User: The target is a DUF4142 domain-containing protein from Acidobacteriaceae: MNRMLTCVCCLALAVPAFGQKKAEKAGGDQQFIEMAAQTDMVEANLGQLAASNGDAQPVKDFAQTLVTDHTSDYNQLKTIAQQANLNVPDAIDATHNKAMIDPMQKLKGAAFDKKYIQDMIAGHEKAIAMYKKESTMAQSDAIKSYATAALPVLQKHLDAAKELAKAKPSAKPAQ

The starting design is a 63-residue minibinder: QDSKEDRIEWLLFILRLLLDNLRDDDDGDDTVKRFDGKGGGDNDDTIAAIIQIIRQIIEILRQ

The predicted pose of the binder on its target:
């Protein structure tokens, strides 16, 4: 009759320390870090999906560039968050997964390319606006500096996505 | 206040993406009252995510 050791250990580690640190820090900076980290993890996931579901090689190459740059950015966020005593999520939450990843899994070929580029344009426009505000209004100087340094990279990504949208992402006639 | 608006704008962007996911199931039928609430598992998960986003937006607005 072994039933005492079954479930107790997992409960104590996962919840208290992480959530409570979030509540005690400045809400805006913590929420910015969370949104930035979710975006980085989503971009890495979508880049892998583009390799199998995408069509045009320039779109797949662009997606790989986003994987590389956003993986590097995620590592920066971990360092910045430690300096600011903030927490970085290490998994994509259900909301971002449902909004950004699940719709793309259903698509292949030119339809994948079109929606992927559209979502990358819209997402980077919103991210640039948010990072511009954080670059001046964040409570942490480390976050201000990080947001300032990230803006040129986000702009390069946006410009590249817009250029791919002009090239008609593989809208060849299927006749 | 300052970063509050940006966080809300991001959540509204996510909400828009979730709503577009529901619209993919609405093939040329403008049925506001035909949404029966007992859809497939994908629609239920999408609706749960929408509710979660709305709760987060309301939470921010209450601060």
């Amino acid at each position: 009759m072994n039933r005492m050791l079954t479930c107790v250990c997992c409960l104590a580690l996962a919840v208290p320390a992480f959530g409570q640190k979030k509540a005690e820090k400045a809400g805006g900076d913590q929420q910015f870090i969370e949104m930035a980290a979710q975006t980085d993890m989503v971009e890495a996931n979508l880049g892998q999906l583009a390799a199998s579901n995408g069509d045009a090689q320039p779109v797949k190459d662009f997606a790989q560039t986003l994987v590389t740059d956003h993986t590097s950015d995620y590592n920066q966020l971990k360092t910045i968050a430690q300096q600011a005593n903030l927490n970085v999520p290490d998994a994509i939450d259900a909301t971002h997964n449902k909004a950004m990843i699940d719709p793309m899994q259903k698509l292949k070929g030119a339809a994948f390319d079109k929606k992927y580029i559209q979502d990358m344009i819209a997402g980077h426009e919103k991210a640039i606006a948010m990072y511009k505000k954080e670059s001046t209004m964040a409570q942490s100087d480390a976050i201000k500096s990080y947001a300032t340094a990230a803006l040129p990279v986000l702009q390069k990504h946006l410009d590249a996505a817009k250029e791919l949208a002009k090239a008609k992402p593989s809208a060849k006639p299927a006749q | 206040q300052d970063s509050k608006e940006d966080r809300i704008e991001w959540l509204l962007f996510i909400l828009r993406l979730l709503l577009d996911n529901l619209r993919d199931d609405d093939d040329g039928d403008d049925t506001v009252k035909r949404f029966d609430g007992k859809g497939g598992g994908d629609n239920d998960d999408t609706i749960a995510a929408i509710i979660q986003i709305i709760r987060q937006i309301i939470e921010i607005l209450r601060q």

Where do they meet?

Reply: The binder's first helix lies across a largely helical surface, where target Met35, Met100 and Met130 offer nonpolar contacts and Lys126 and Lys133 supply positive charge. Its second helix touches target Thr95 and Lys98. All structures and outcomes here come from computation, not measurement.

User: Does the Ser3→Ala variant hold on to the target more tightly?

Reply: Seemingly not; its predicted grip stays similar. Early in the first helix, serine only grazes target Gly28 and Glu134, and alanine likewise grazes Gly28 and Gln31. Binder Asp45 gains a salt bridge to target Lys98, but the starting design remains the current lead.

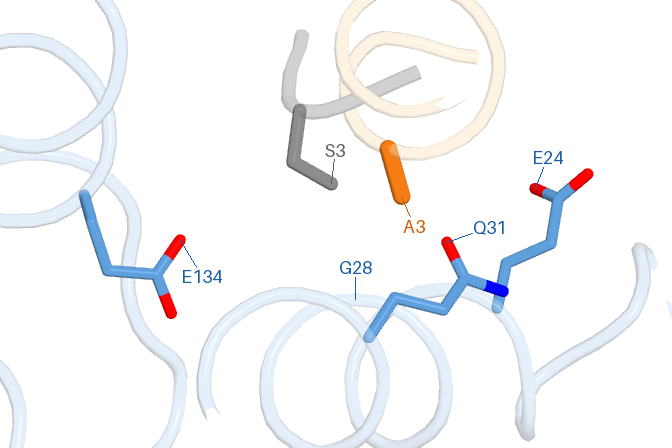
Ser3→Ala, with the old side chain gray, the new one orange, and target Glu24, Gly28, Gln31 and Glu134 blue. Each close-up shows one of several predicted models, with close polar atoms joined by dashes; the text follows the consensus of the predictions, so the two can differ.

User: Any binding benefit from Glu9→Asn?

Reply: No predicted benefit, no harm. This first-helix glutamate forms a salt bridge with target Lys126, which neutral asparagine hardly reaches. Binder Trp10 also loses its hydrogen bond to target His96, so neither interaction looks essential here.

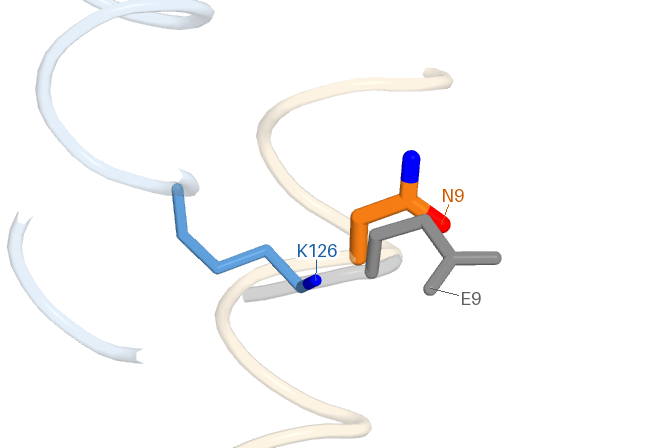
Glu9→Asn beside target Lys126, with the old binder laid onto the new pose.

User: Does Asp2→Asn help or hurt?

Reply: Neither, as modelled. Both side chains rest against target Met137 from the start of the first helix, suggesting that the negative charge contributes little.

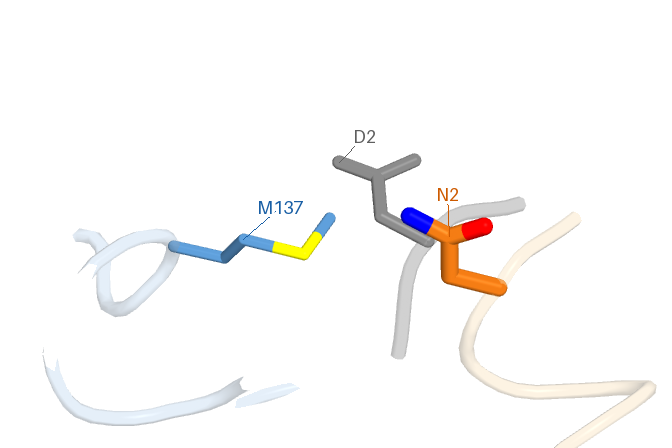
Asp2→Asn beside target Met137.

User: Is combining Arg7→Met, Leu18→Trp and Ala49→Arg an upgrade or a downgrade?

Reply: A predicted downgrade. In the current lead, Arg7 hydrogen-bonds to target Gln31, Leu18 lies against target Lys98 and Ala99, and second-helix Ala49 meets that same lysine. The candidate has no reliable placement, so its contacts are unknown, and no single substitution can be blamed.

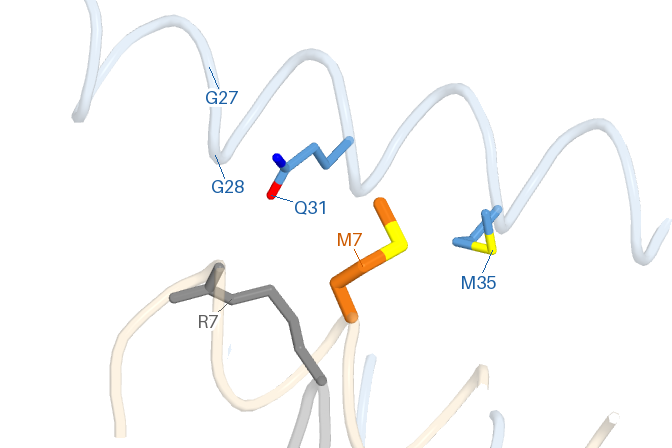
Arg7→Met with target Gly27, Gly28, Gln31 and Met35.

User: Imagine changing the current lead only by Phe13→Ile. How would its affinity compare?

Reply: Lower predicted affinity. Midway along the first helix, the ring covers target Ala122, Gly123 and Lys126. Such small residues as alanine and glycine leave a shallow surface that a shorter, branched isoleucine may cover poorly, though the candidate's pose is uncertain.

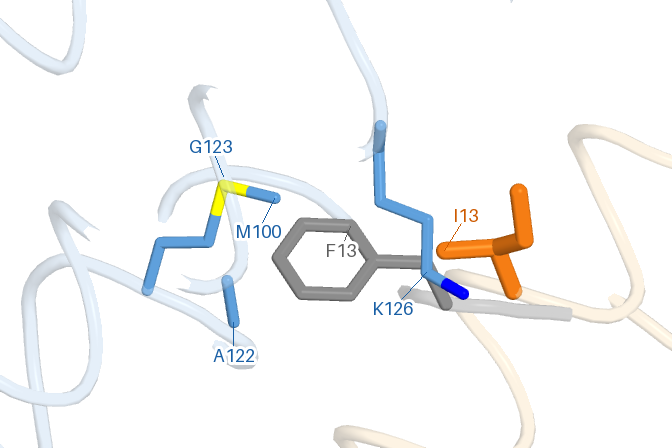
Phe13→Ile with target Met100, Ala122, Gly123 and Lys126.

User: Does the Asp20→Arg variant hold on more tightly?

Reply: Seemingly yes, by a large predicted margin. Aspartate, late in the first helix, makes no lasting target contact. The longer, positive arginine forms a salt bridge with target Asp119, which apparently outweighs having target Lys115 nearby. This candidate becomes the current lead.

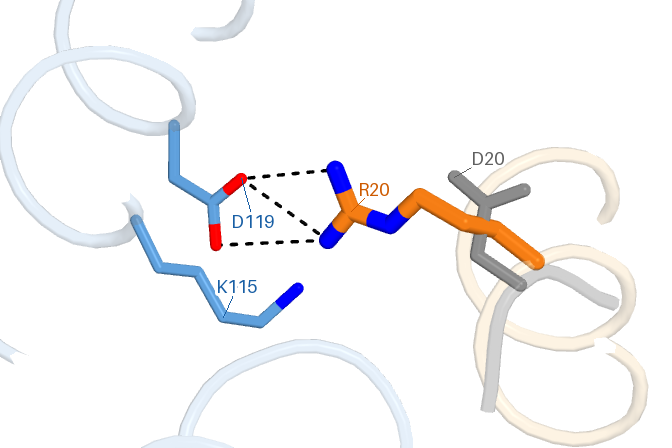
Asp20→Arg with target Lys115 and Asp119.

User: Any binding benefit from Leu17→Glu?

Reply: None. It's a large predicted liability. This first-helix leucine sits against target Met100. Glutamate instead touches target Ala99 and pairs with Lys115, but also approaches negative Asp119. Repulsion and lost nonpolar packing probably cost more than the salt bridge returns.

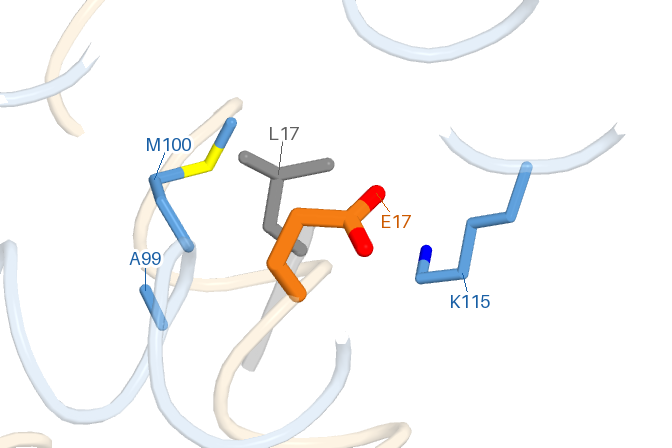
Leu17→Glu with target Ala99, Met100 and Lys115.

User: Do Leu18→Phe, Asp24→Gly and Thr46→Val together help or hurt?

Reply: They hurt predicted binding. Phenylalanine keeps leucine's contacts with target Lys98 and Ala99, but glycine loses a faint touch on target Lys115, and second-helix valine loses threonine's packing against target Lys98. A hydrogen bond from binder Arg7 to target Gln31 also goes. The three effects cannot be separated.

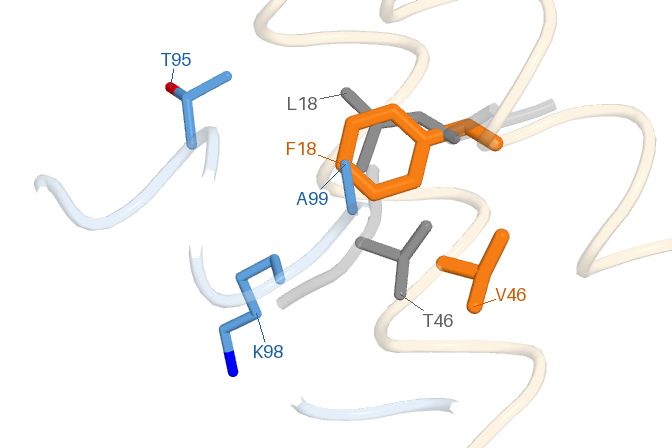
Leu18→Phe and Thr46→Val with target Thr95, Lys98 and Ala99.

User: Is Arg20→Trp an upgrade or a downgrade?

Reply: A large predicted downgrade. Bulky, neutral tryptophan cannot reproduce arginine's salt bridge to target Asp119. That may contribute, but without a dependable pose, lost charge cannot be distinguished from poor fit.

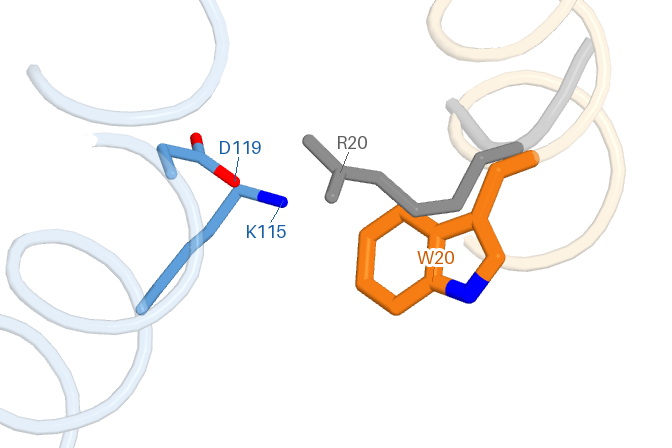
Arg20→Trp laid onto the earlier design's pose, with target Lys115 and Asp119.

User: Suppose the only difference is Asp6→Ala. How would affinity compare?

Reply: Roughly unchanged in the prediction. This first-helix position gives up its salt bridge to target Lys133, while alanine packs against both that lysine and target Met130. Binder Ser3 gains a hydrogen bond to target Glu134. Gains may offset losses, and the current lead keeps aspartate.

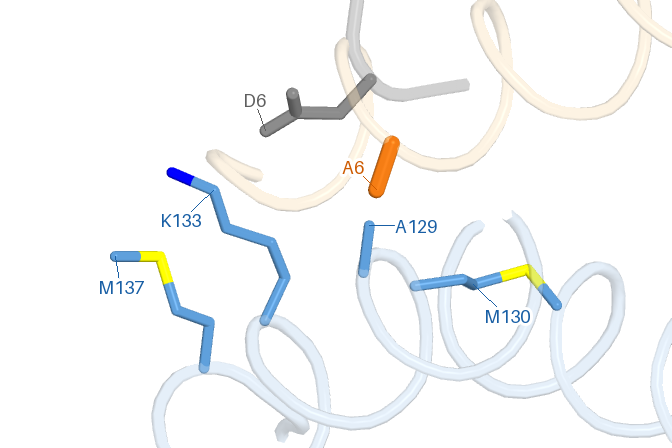
Asp6→Ala with target Ala129, Met130, Lys133 and Met137.

User: Does the Glu9→Lys variant grip more tightly?

Reply: Seemingly not; its predicted grip loosens greatly. In the current lead, glutamate pairs with target Lys126 and Lys133. The candidate cannot be placed with confidence, but since neutral asparagine was tolerated earlier, repulsion between lysines is a likelier cause than lost salt bridges alone.

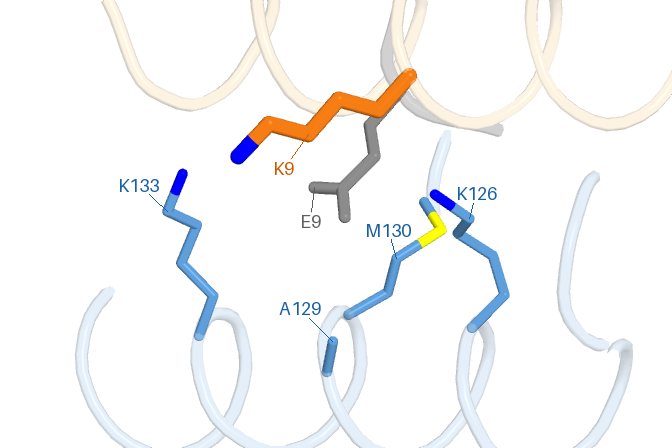
Glu9→Lys with target Lys126, Ala129, Met130 and Lys133.

User: Any binding benefit from Leu18→Trp by itself?

Reply: None; it is a major liability as modelled. Leucine fits against target Lys98 and Ala99, whereas the tryptophan candidate has no trustworthy pose. The double ring may be too large for this spot.

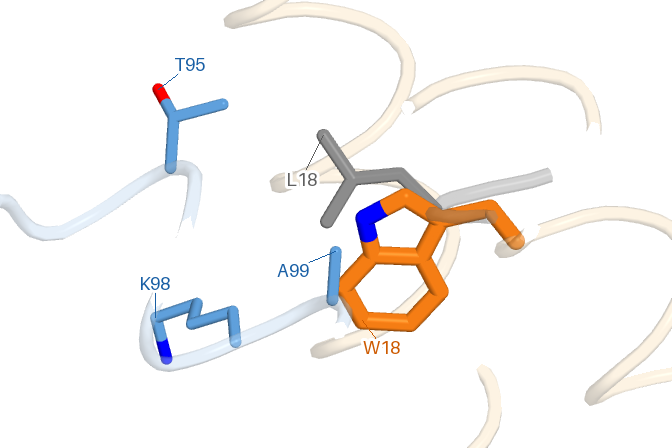
Leu18→Trp with target Thr95, Lys98 and Ala99.

User: Does Asp2→Tyr help or hurt?

Reply: It helps predicted binding. Aspartate only brushes target Met137 in the current lead. Tyrosine packs against target Gly28 and Met137 and hydrogen-bonds to Glu134. Since asparagine made no difference, the ring's reach and hydroxyl probably matter more than removing the charge. Tyr2 joins Arg20 in the current lead.

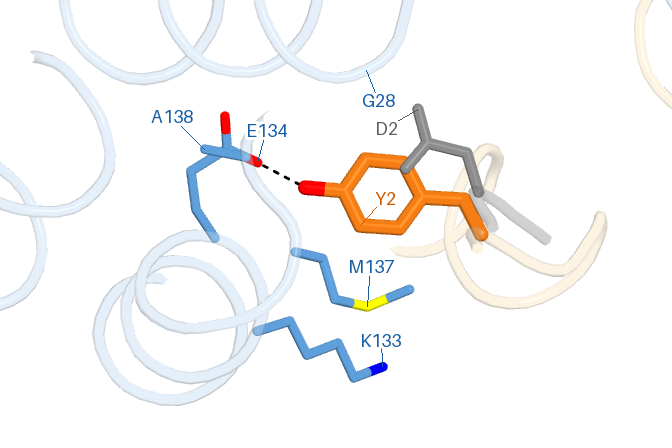
Asp2→Tyr with target Gly28, Glu134 and Met137.

User: For binding, is Trp10→Glu an upgrade or a downgrade?

Reply: A steep predicted downgrade. From the first helix, tryptophan spans target Met35, Lys126 and Met130 and hydrogen-bonds to His96. Glutamate retains the first two contacts and pairs with that lysine, but the pose shifts. Binder Glu9 loses its own bridge to the lysine, and binder Ile14 leaves target Met100. This lead seems to depend on the broad ring for its seating.

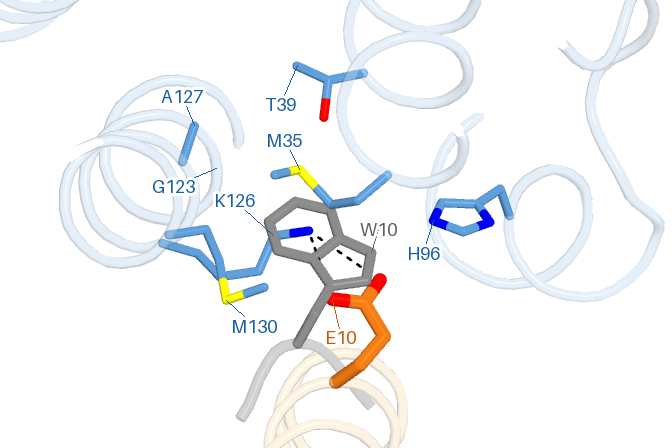
Trp10→Glu with target Met35, His96, Lys126 and Met130.

User: Imagine a version differing only by Arg62→Tyr. How would its affinity compare?

Reply: Comparable affinity is expected. Neither residue, at the end of the second helix, makes steady contact with the target. The current lead stands.

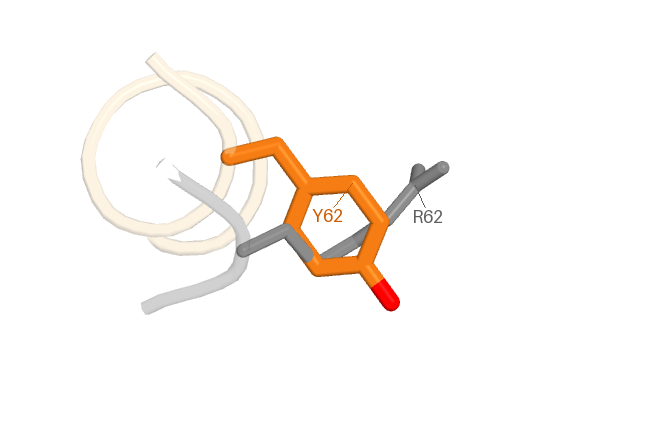
Arg62→Tyr, with no target residue close enough to draw.

User: Does a candidate with Asp6→Leu, Ala49→Met and Ile53→Val hold on more tightly?

Reply: Seemingly yes; predicted binding improves. Leucine trades aspartate's salt bridge with target Lys133 for packing against target Gly28, Gln31, Phe32 and Met130. On the second helix, methionine keeps target Thr95 and Lys98 and adds Ala94, while the smaller valine retains only a light touch on target Thr95.

The pose shifts, and binder Trp10 gains packing against target His96 and Met100. Broader nonpolar contact is a plausible explanation, though no substitution can be credited alone. All three enter the current lead.

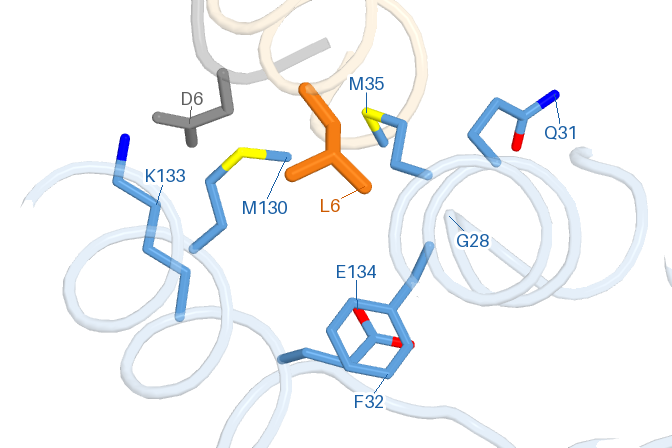
Asp6→Leu with target Gly28, Gln31, Phe32, Met130 and Lys133.

User: Any binding benefit from Gln1→Asn, Trp10→Glu and Ile14→Pro together?

Reply: No benefit, no harm, according to the prediction. Asparagine loses a glancing contact with target Glu24 at the binder's tip. Of tryptophan's partners, glutamate keeps only target Met35, and it approaches negative Glu34 and Asp93. Proline, which usually strains a helix, meets target Thr95 where isoleucine met Ala99. These contacts don't explain the tolerance, given how badly Trp10→Glu fared alone. Nothing is carried forward.

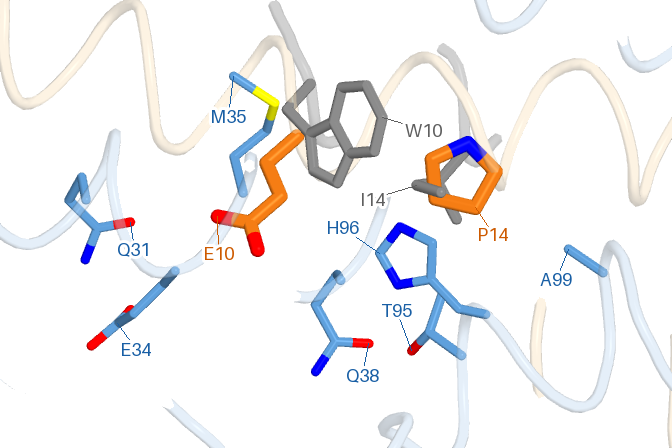
Trp10→Glu and Ile14→Pro with target Glu34, Met35, Thr95, His96 and Ala99.

User: Does combining Leu6→Phe, Arg20→Phe and Asp45→Asn help or hurt?

Reply: Neither, as computed. Binder Phe6 keeps most of leucine's partners, exchanging target Gly28 for Met35. Binder Phe20 loses the bridge to target Asp119, and second-helix position 45 skims target Lys98 either way. Binder Asp42 gains a bridge to that lysine. Other contacts may compensate for losing arginine, but which is unclear. The current lead stays.

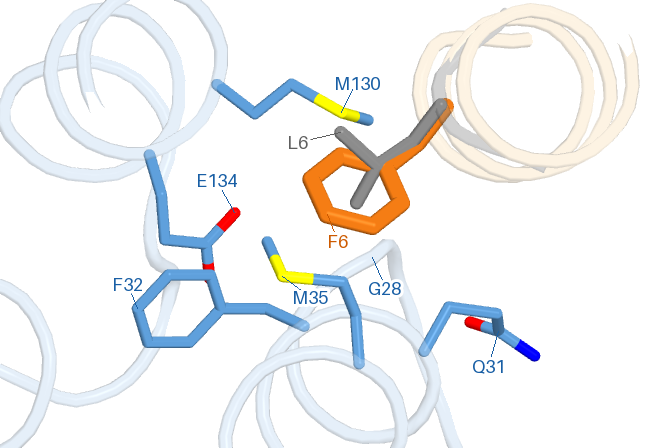
Leu6→Phe with target Gln31, Phe32, Met35 and Met130.

User: Picture the current lead with only Leu6→Lys. How would its affinity compare?

Reply: Lower predicted affinity. Lysine still lies against target Gln31, Phe32 and Met130, adding a hydrogen bond to the Gly28 backbone and a salt bridge with Glu134. However, binder Tyr2 loses its hydrogen bond to that glutamate's backbone, and binder Ile14 leaves target Ala99. Placing a charge in this partly nonpolar patch may cost more than the new bonds repay.

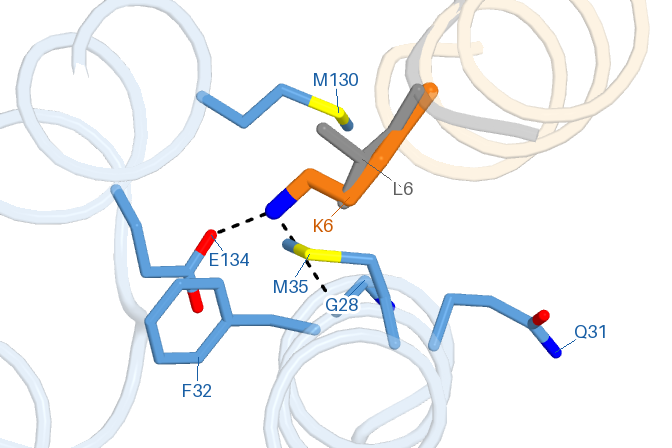
Leu6→Lys with target Gly28, Phe32, Met130 and Glu134.

User: Which design comes out best overall?

Reply: The one carrying Asp2→Tyr, Asp6→Leu, Asp20→Arg, Ala49→Met and Ile53→Val: QYSKELRIEWLLFILRLLLRNLRDDDDGDDTVKRFDGKGGGDNDDTIAMIIQVIRQIIEILRQ

It is predicted to bind far better than the starting design, with a confidently modelled interface.

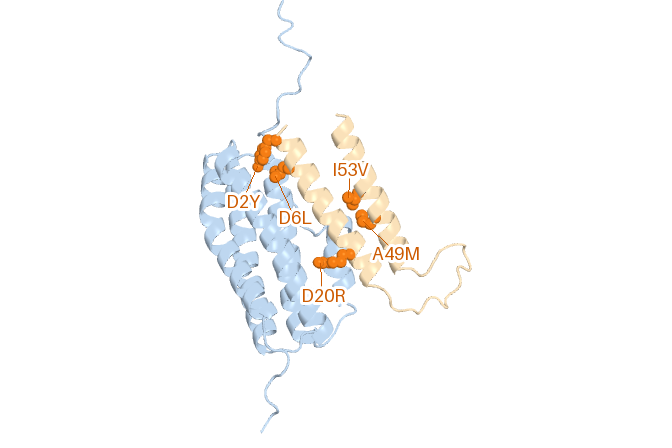
The final complex, with the target pale blue, the binder pale orange and side chains that differ from the start as orange spheres.

User: What does this target want from a binder?

Reply: The predictions favor a helix with a nonpolar face and well-placed charges beside it. On the binder, that means aromatic Trp10 among the target's methionines, Phe13 over target Ala122 and Gly123, and leucines at 17 and 18 along target Lys98 to Met100.

The clearest individual gains come from a long positive side chain at binder position 20, reaching target Asp119, and tyrosine at position 2, reaching target Glu134 and Met137. Binder position 9 suits an acidic or neutral polar residue facing the target's lysines. Nonpolar Leu6 and Met49, with Val53, are favored as a group.

The predictions argue against lysine at binder positions 6 or 9, isoleucine at 13, glutamate at 17, and tryptophan at 18 or 20. Replacing binder Trp10 or Arg20 is risky: each single substitution tried is very costly, although both losses are tolerated within combinations on a later lead. A new salt bridge is no guarantee of better predicted binding, particularly where it replaces a well-packed nonpolar side chain.